# Changes to a nanobody against ribosomal protein S18-alanine N-acetyltransferase

The target is ribosomal protein S18-alanine N-acetyltransferase from Actinomycetota.

Target sequence: MITIKPEVREMAAVDVDQVYAIEASAHVTPWSRLTFQREIANKRHNICLVAEVGESVVGFVCLYHVLDEGHVTNIAVAAPYQNKGIATRLMLEAVERVVKRGIKRLTLEVRKSNTKAQYLYIKFGFKMSGLRKAYYTDNREDALVFWTGDISDGNYQRLFKEIREGLDDRE

Starting nanobody (VHH), numbered sequentially along the chain: QVQLVESGGGLVQVGGSLRLSCVVSGSTDTITIIGWYRQAPGKRREMVADILYNGVTDYAGSVKGRFTISRDNAKKTSYLQMNNVKPEDTGVYYCRLVSVDGYWGQGTQVTVSS

A model of the two together, with the target as the first chain:
Amino acid sequence: MITIKPEVREMAAVDVDQVYAIEASAHVTPWSRLTFQREIANKRHNICLVAEVGESVVGFVCLYHVLDEGHVTNIAVAAPYQNKGIATRLMLEAVERVVKRGIKRLTLEVRKSNTKAQYLYIKFGFKMSGLRKAYYTDNREDALVFWTGDISDGNYQRLFKEIREGLDDRE
Amino acid sequence: QVQLVESGGGLVQVGGSLRLSCVVSGSTDTITIIGWYRQAPGKRREMVADILYNGVTDYAGSVKGRFTISRDNAKKTSYLQMNNVKPEDTGVYYCRLVSVDGYWGQGTQVTVSS
């Protein structure tokens, strides 16, 4: 049995080609390389992380934040590395960083059909707060709008610890 | 305020079958995961299986192929069908909405005997 132990670090310009390859394979309407470069450059409002296994980038997450709110804007894991806890590791690292920046709540949109992402988000304490009909232009699919509660409070921090411990037990 | 009540536990012989039920009461979101967990004496509580609102499932490796989780959203009920049970399946079984705060209830006891 092979255990995957990724390293998570900040995304840099040199990562963009590998990140784009993951993005293009994971999403129907992918971000461009230029979009990733702009996200990396905006360090004031953006957090962009990559997961590495060996020398390979195998996943990434991007967030935008302003005031006390954060928005998970993009996350993907390369197909051979899916279902191995890498998205969970990326989210743990992202949440930890935004809590240190004073962010209190997270939000995102997710396709109604994207059950894998919904699983991940619900486990991280996101709850459905709305629905945007025909939000995705490629197939007019609805988006579920998810929000967390206060990610800095004791209840959320207990959930966060449980997620990390569960992941560590697998590795 | 949401409550989940487990039932259907009891004594079952090795290799036998048992079906557990979990009834959810109170106000709930429609986009939920119901999870089944178990705790053997002297061990930590562990995930057994969970099921997303639309029927997508996940299982602990120790029960995959032997247990089946299902849910009936109209009845607000989840079922855990336990087949080919083994002595290590003995414990108290709990259900919960995943990642919702709550006190662990009393659960339902499953005892596997030879």

Every structure here is computed, and every binding outcome is inferred from those models without measurement.

## Step 1: D50M

Benchmarked against the starting design, the D50M variant ranks far lower for predicted binding. Asp50, in the binder's CDR2, hydrogen-bonds to target Tyr119 and forms a salt bridge with target Lys123. With methionine there, the nanobody cannot be placed reliably on the target. A longer, uncharged side chain is probably a poor substitute for a carboxylate beside these polar groups. Asp50 stays.

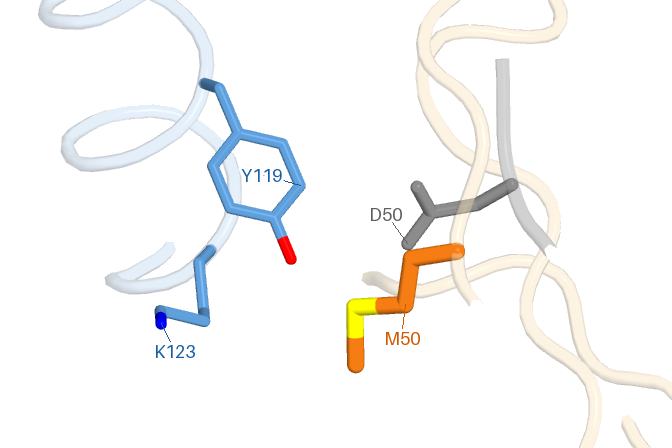
D50M beside target Tyr119 and Lys123, with the old side chain in gray, the new one in orange and target residues in blue. Each close-up shows one of several predicted models, with close polar atoms joined by dashes; the text counts only contacts that most of the models share.

## Step 2: D50I

If the binder is given D50I, it is predicted to bind the target far worse. Isoleucine can reproduce neither the hydrogen bond to target Tyr119 nor the pairing with target Lys123, and again no dependable complex emerges. A flexible hydrophobic residue and a branched one fare alike, which suggests that the lost polarity matters more than the shape. The starting design remains the current lead.

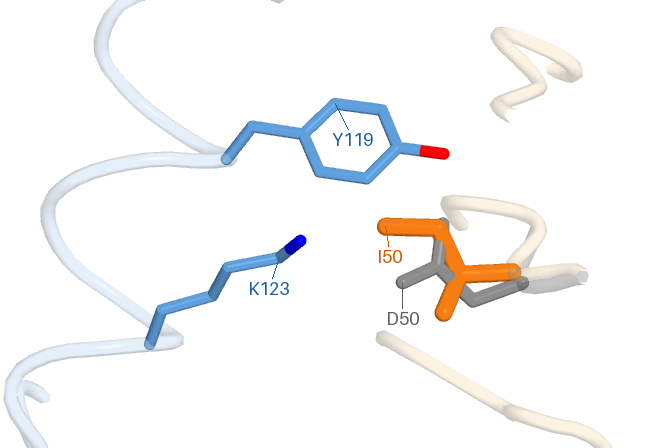
D50I laid onto the earlier design's pose, with target Tyr119 and Lys123.

## Step 3: V100A

Upon V100A, the complex is predicted to form more readily. Val100 in the binder's CDR3 has no consistent partner, whereas Ala100 rests against target Tyr156. Next door, binder Asp101 gains a salt bridge with target Lys127. Trimming the branched side chain may let the loop settle against the target, so that a smaller residue ends up making more contact. V100A is carried forward in the current lead.

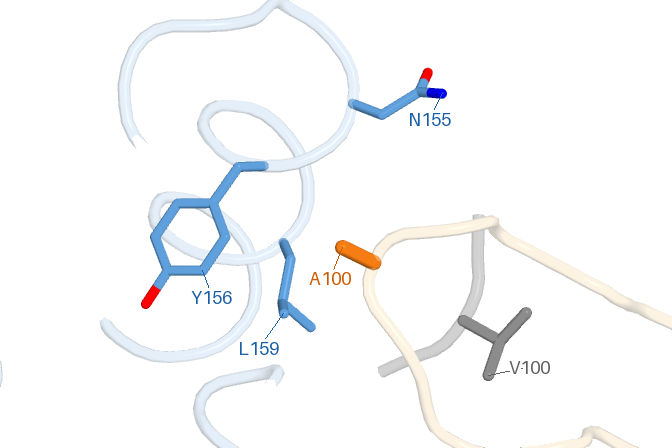
V100A with target Asn155, Tyr156 and Leu159, the old binder laid onto the new pose.

## Step 4: R96S

Against the current lead, the R96S variant ranks far lower for computed binding. Arg96 in the binder's CDR3 forms a salt bridge with target Glu162. Serine has neither the reach nor the positive charge to replace it, and the variant's placement becomes uncertain. The charge pair plausibly helps orient the nanobody against this target helix. The change is dropped.

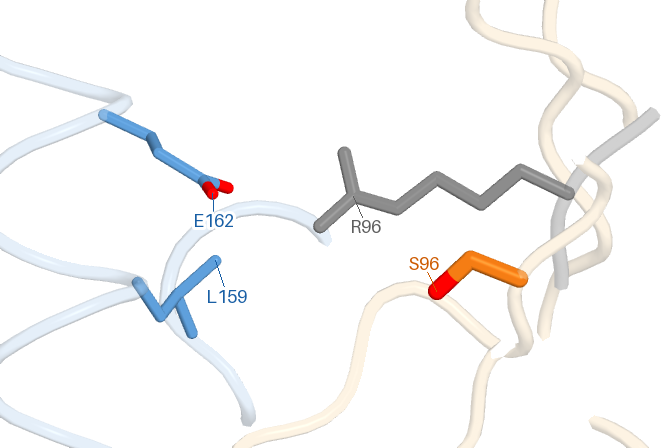
R96S with target Leu159 and Glu162.

## Step 5: Y53F

Given Y53F, the binder is expected to bind the target worse. Tyr53 in its CDR2 hydrogen-bonds to target Gln118, while Phe53 only grazes that residue. The two side chains differ by just a hydroxyl, so the lost hydrogen bond is the likely cause, and the ring alone seems to offer little here. Tyr53 is kept.

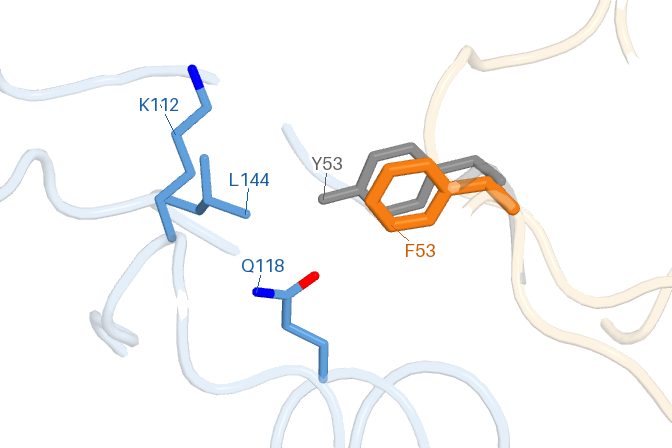
Y53F with target Lys112, Gln118 and Leu144.

## Step 6: R96H

With R96H, the modelled complex forms less readily. The salt bridge from binder Arg96 to target Glu162 disappears, and His96 finds no lasting partner. Binder Ala100 also loses its contact with target Tyr156. Histidine is shorter than arginine and mostly uncharged at neutral pH, so it probably cannot tether CDR3 in the same way. The current lead keeps its arginine.

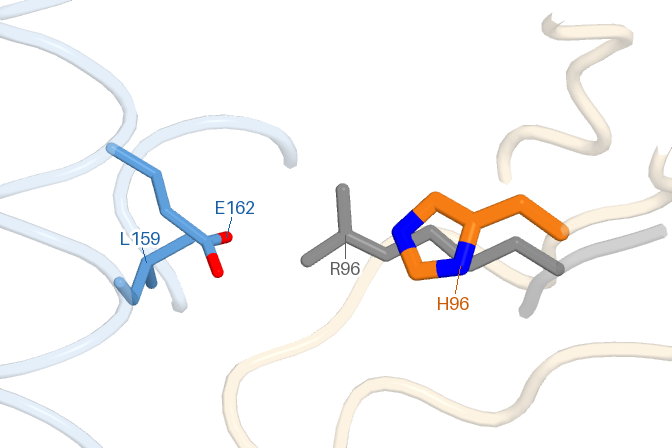
R96H with target Leu159 and Glu162.

## Step 7: I33L

Compared with the current lead, the I33L variant ranks far lower for predicted binding. In the binder's CDR1, Ile33 and Leu33 both lie against target Tyr119, Ile122 and Lys123. The differences appear nearby: binder Ile31 leaves target Met128 and binder Asp50 loses a backbone hydrogen bond to target Tyr119, while binder Thr32 and Tyr53 pick up target Ile122 and Met128, respectively.

Moving the side chain's branch point may shift how both loops sit, although the contacts do not fully explain so large a drop. Ile33 stays.

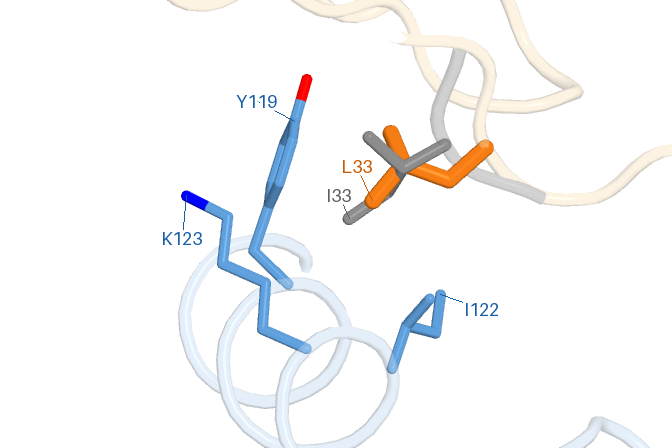
I33L with target Tyr119, Ile122 and Lys123.

## Step 8: L52P

If the binder takes L52P, it is expected to bind far worse. Leu52 in its CDR2 nestles against target Thr115 and Tyr119, a helical turn apart. The proline variant yields no trustworthy binding arrangement. Proline shortens the hydrophobic reach, removes a backbone NH and restricts the chain, and any of these could unseat CDR2. The change is set aside.

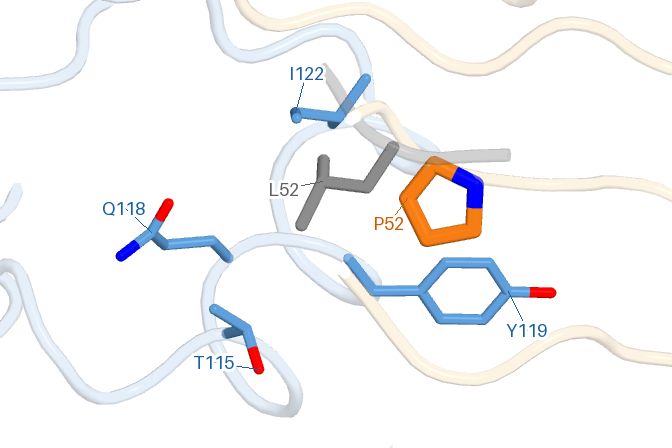
L52P with target Thr115, Gln118, Tyr119 and Ile122.

## Step 9: V56T

Upon V56T, the complex is computed to form less readily. Val56 in the binder's CDR2 leans on target Tyr119. Thr56 keeps that contact and adds a backbone hydrogen bond to the same residue, but binder Ala100 comes away from target Tyr156. Threonine swaps one of valine's methyl groups for a hydroxyl, and the smaller nonpolar surface may suit the aromatic neighbor less well. The current lead is unchanged.

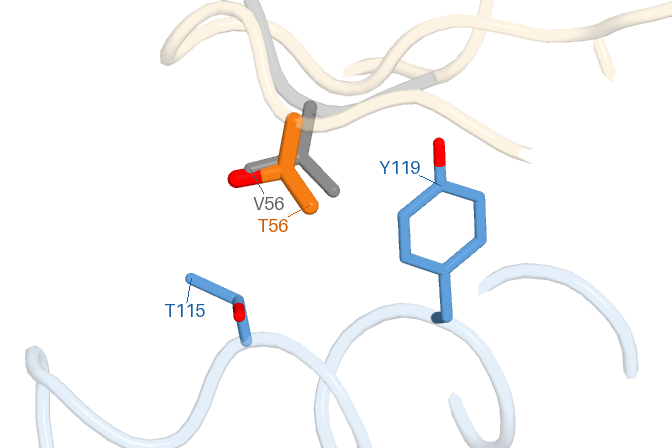
V56T with target Thr115 and Tyr119.

## Step 10: L52I

Benchmarked against the current lead, the L52I variant ranks far lower for modelled binding. Binder Ile52 retains leucine's contacts with target Thr115 and Tyr119 and also reaches target Gln118 and Ile122. Binder Asn54 gains a hydrogen bond to target Thr115, while binder Asp50 loses its backbone hydrogen bond to target Tyr119.

Wider contact need not mean a better fit. Branching next to the backbone may disturb the local geometry around binder Asp50. Leu52 is retained.

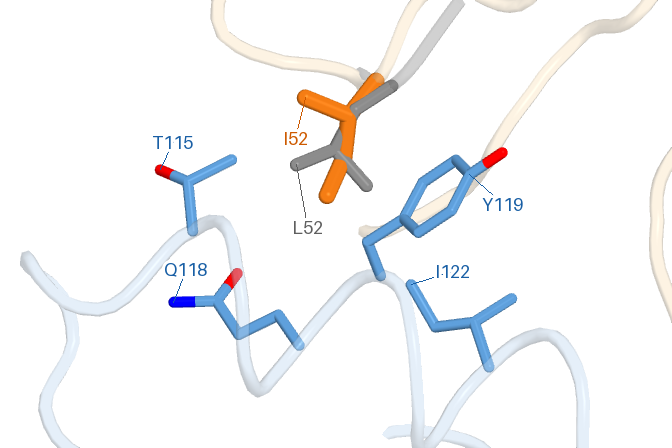
L52I with target Thr115, Gln118, Tyr119 and Ile122.

## Step 11: L52F

Given L52F, the binder is predicted to bind the target far worse. Its Phe52 touches target Thr115 and Gln118 but gives up leucine's contact with target Tyr119. Binder Asp50 loses its side-chain and backbone hydrogen bonding to that tyrosine, and binder Ile31 parts from target Met128. Taken with proline and isoleucine, this suggests that leucine's particular shape keeps CDR2 aligned on the target helix. The change is not kept.

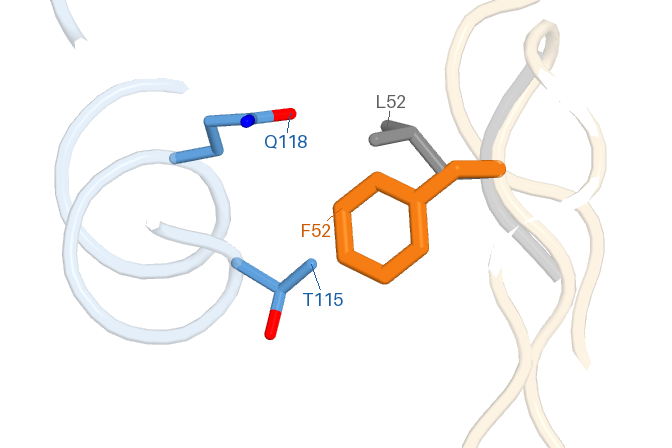
L52F with target Thr115 and Gln118, the old binder laid onto the new pose.

## Step 12: V98P

With V98P, the complex is expected to form far less readily. Val98 in the binder's CDR3 sits against target Lys123, whose long carbon chain can accept nonpolar contact. With proline, the model cannot settle on a convincing complex. A distorted CDR3 backbone is one possible cause, though it cannot be separated from the loss of valine's packing. Val98 stays.

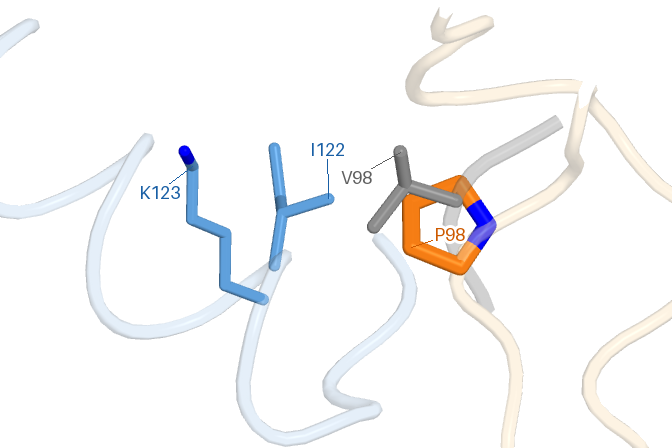
V98P with target Ile122 and Lys123.

## Step 13: V56Y

Set against the current lead, the V56Y variant ranks higher for predicted binding. Where binder Val56 meets only target Tyr119, Tyr56 spreads across target Thr115, Lys116 and Tyr119. Binder Asp58 also begins to touch and hydrogen-bond to target Tyr119. In exchange, binder Ile33 leaves target Lys123, and binder Asp50 loses its salt bridge to that lysine and its backbone hydrogen bond to target Tyr119.

The ring's broader coverage of the helix, with the new hydrogen bond, appears to outweigh those losses, so the lost contacts are not indispensable in every setting. V56Y joins V100A in the current lead.

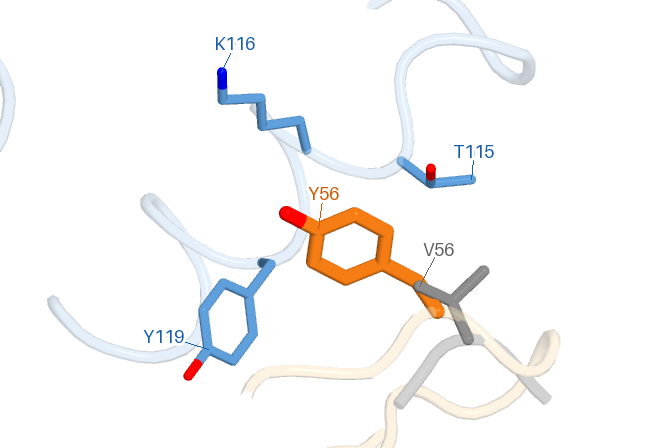
V56Y with target Thr115, Lys116 and Tyr119.

## Step 14: A100L

If the binder is given A100L, it is expected to bind worse. In the current lead, binder Ala100 only brushes target Asn155 and Leu159, whereas Leu100 presses against target Tyr156 and Leu159. Binder Asp50 regains its salt bridge with target Lys123, but binder Val98 loses contact with that lysine. Both valine and leucine trail alanine here, suggesting that bulk at this position compromises the seating of CDR3. Ala100 is kept.

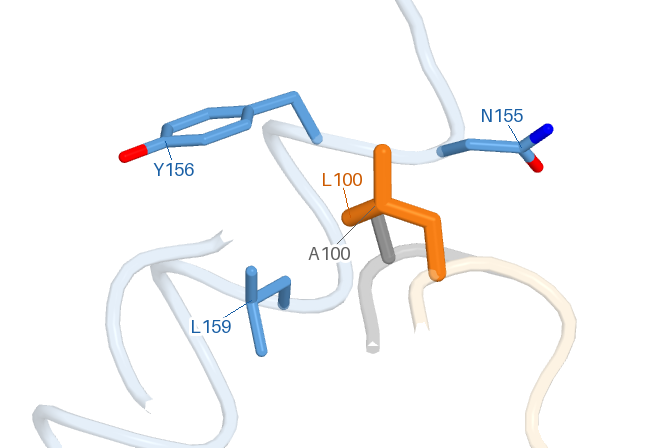
A100L with target Asn155, Tyr156 and Leu159.

## Step 15: R96S alongside V56Y and V100A

Upon R96S in this background, the complex is predicted to form less readily. Binder Ser96 makes no persistent contact in place of the salt bridge to target Glu162. Binder Ile31 leaves target Met128, and binder Leu52 and Asn54 leave target Thr115. Meanwhile, binder Asp50 pairs with target Lys123, and binder Leu52 and Ala100 meet target Ile122 and Tyr156, respectively.

The penalty is milder than in step 4, perhaps because binder Tyr56 helps hold the complex together. Arg96 stays.

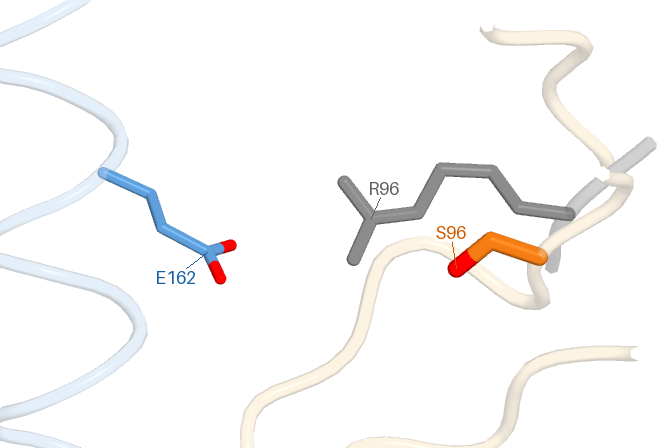
R96S with target Glu162.

## Step 16: T28I

Benchmarked against the current lead, the T28I variant ranks higher for computed binding. Neither Thr28 nor Ile28, in the binder's CDR1, keeps in contact with the target. The gain appears in another loop, where binder Ala100 again rests on target Tyr156. An indirect effect on loop position is possible, but the contacts do not show how it would arise. T28I is carried forward.

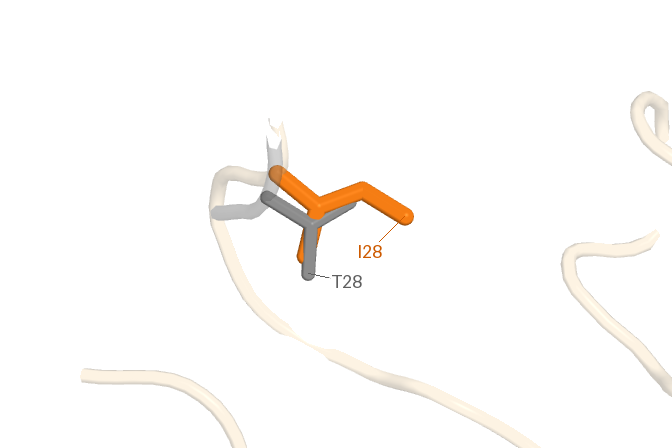
T28I, with no target residue close enough to be drawn.

## Step 17: I33F

Given I33F, the binder is predicted to bind the target far worse. Its Ile33 lies against target Tyr119 and Ile122 in the current lead, and the phenylalanine variant has no reliable docked position. Leucine also fares badly here, so the site seems to need isoleucine's compact, branched shape as well as its hydrophobicity. The change is dropped.

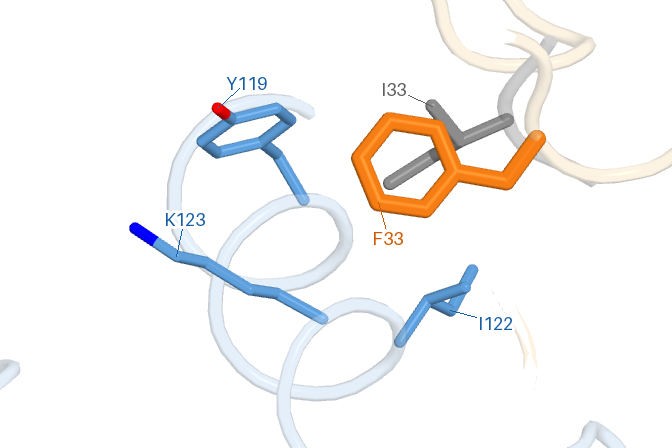
I33F with target Tyr119, Ile122 and Lys123.

## The design with T28I, V56Y and V100A

The best design overall is the lead from step 16. It ranks far above the start for predicted binding, and its interface is modelled with confidence. That model includes the salt bridge from binder Asp50 to target Lys123 that drops out at step 13.

Final sequence: QVQLVESGGGLVQVGGSLRLSCVVSGSIDTITIIGWYRQAPGKRREMVADILYNGYTDYAGSVKGRFTISRDNAKKTSYLQMNNVKPEDTGVYYCRLVSADGYWGQGTQVTVSS

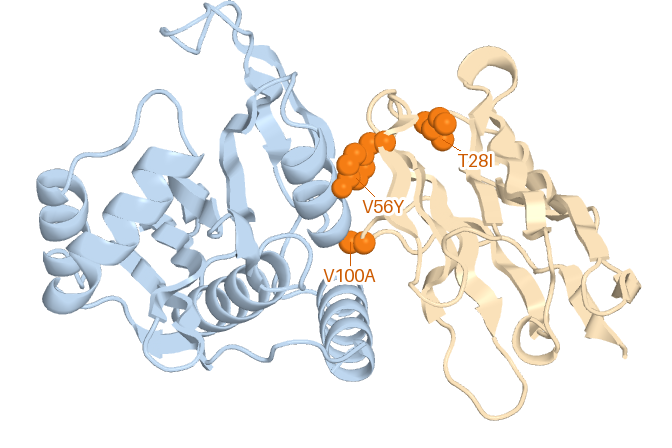
The whole final complex, with the target in pale blue, the binder in pale orange and the side chains changed by T28I, V56Y and V100A as orange spheres.

## What this target wants from a binder

The predictions favor a closely fitted surface over the target helix from Thr115 to Lys123, centered on Tyr119. On the binder, this means isoleucine at 33 and leucine at 52 for shape, a broad tyrosine ring at 56, a carboxylate at 50, and a tyrosine hydroxyl at 53 for target Gln118. Binder Asp58 adds a hydrogen bond to target Tyr119, and binder Val98 covers target Lys123.

Beyond that helix, the models favor a long, positive arginine at binder position 96 facing target Glu162, and a small alanine at 100 beside target Tyr156. Isoleucine at binder position 28 is favored for reasons that remain unclear. Binder Arg44 pairs with target Glu165 and Asp169, binder Asp101 pairs with target Lys127, and binder Ile31 lies on target Met128 and Leu144, though these positions, like 58, are never varied.

In the binder, the predictions argue against hydrophobic replacements at 50, proline at 52 or 98, phenylalanine at 53, threonine at 56, shorter neutral residues at 96 and extra bulk at 100. At 33 and 52 they strongly disfavor phenylalanine and even an exchange between leucine and isoleucine, which can preserve or widen contact and still lower predicted binding.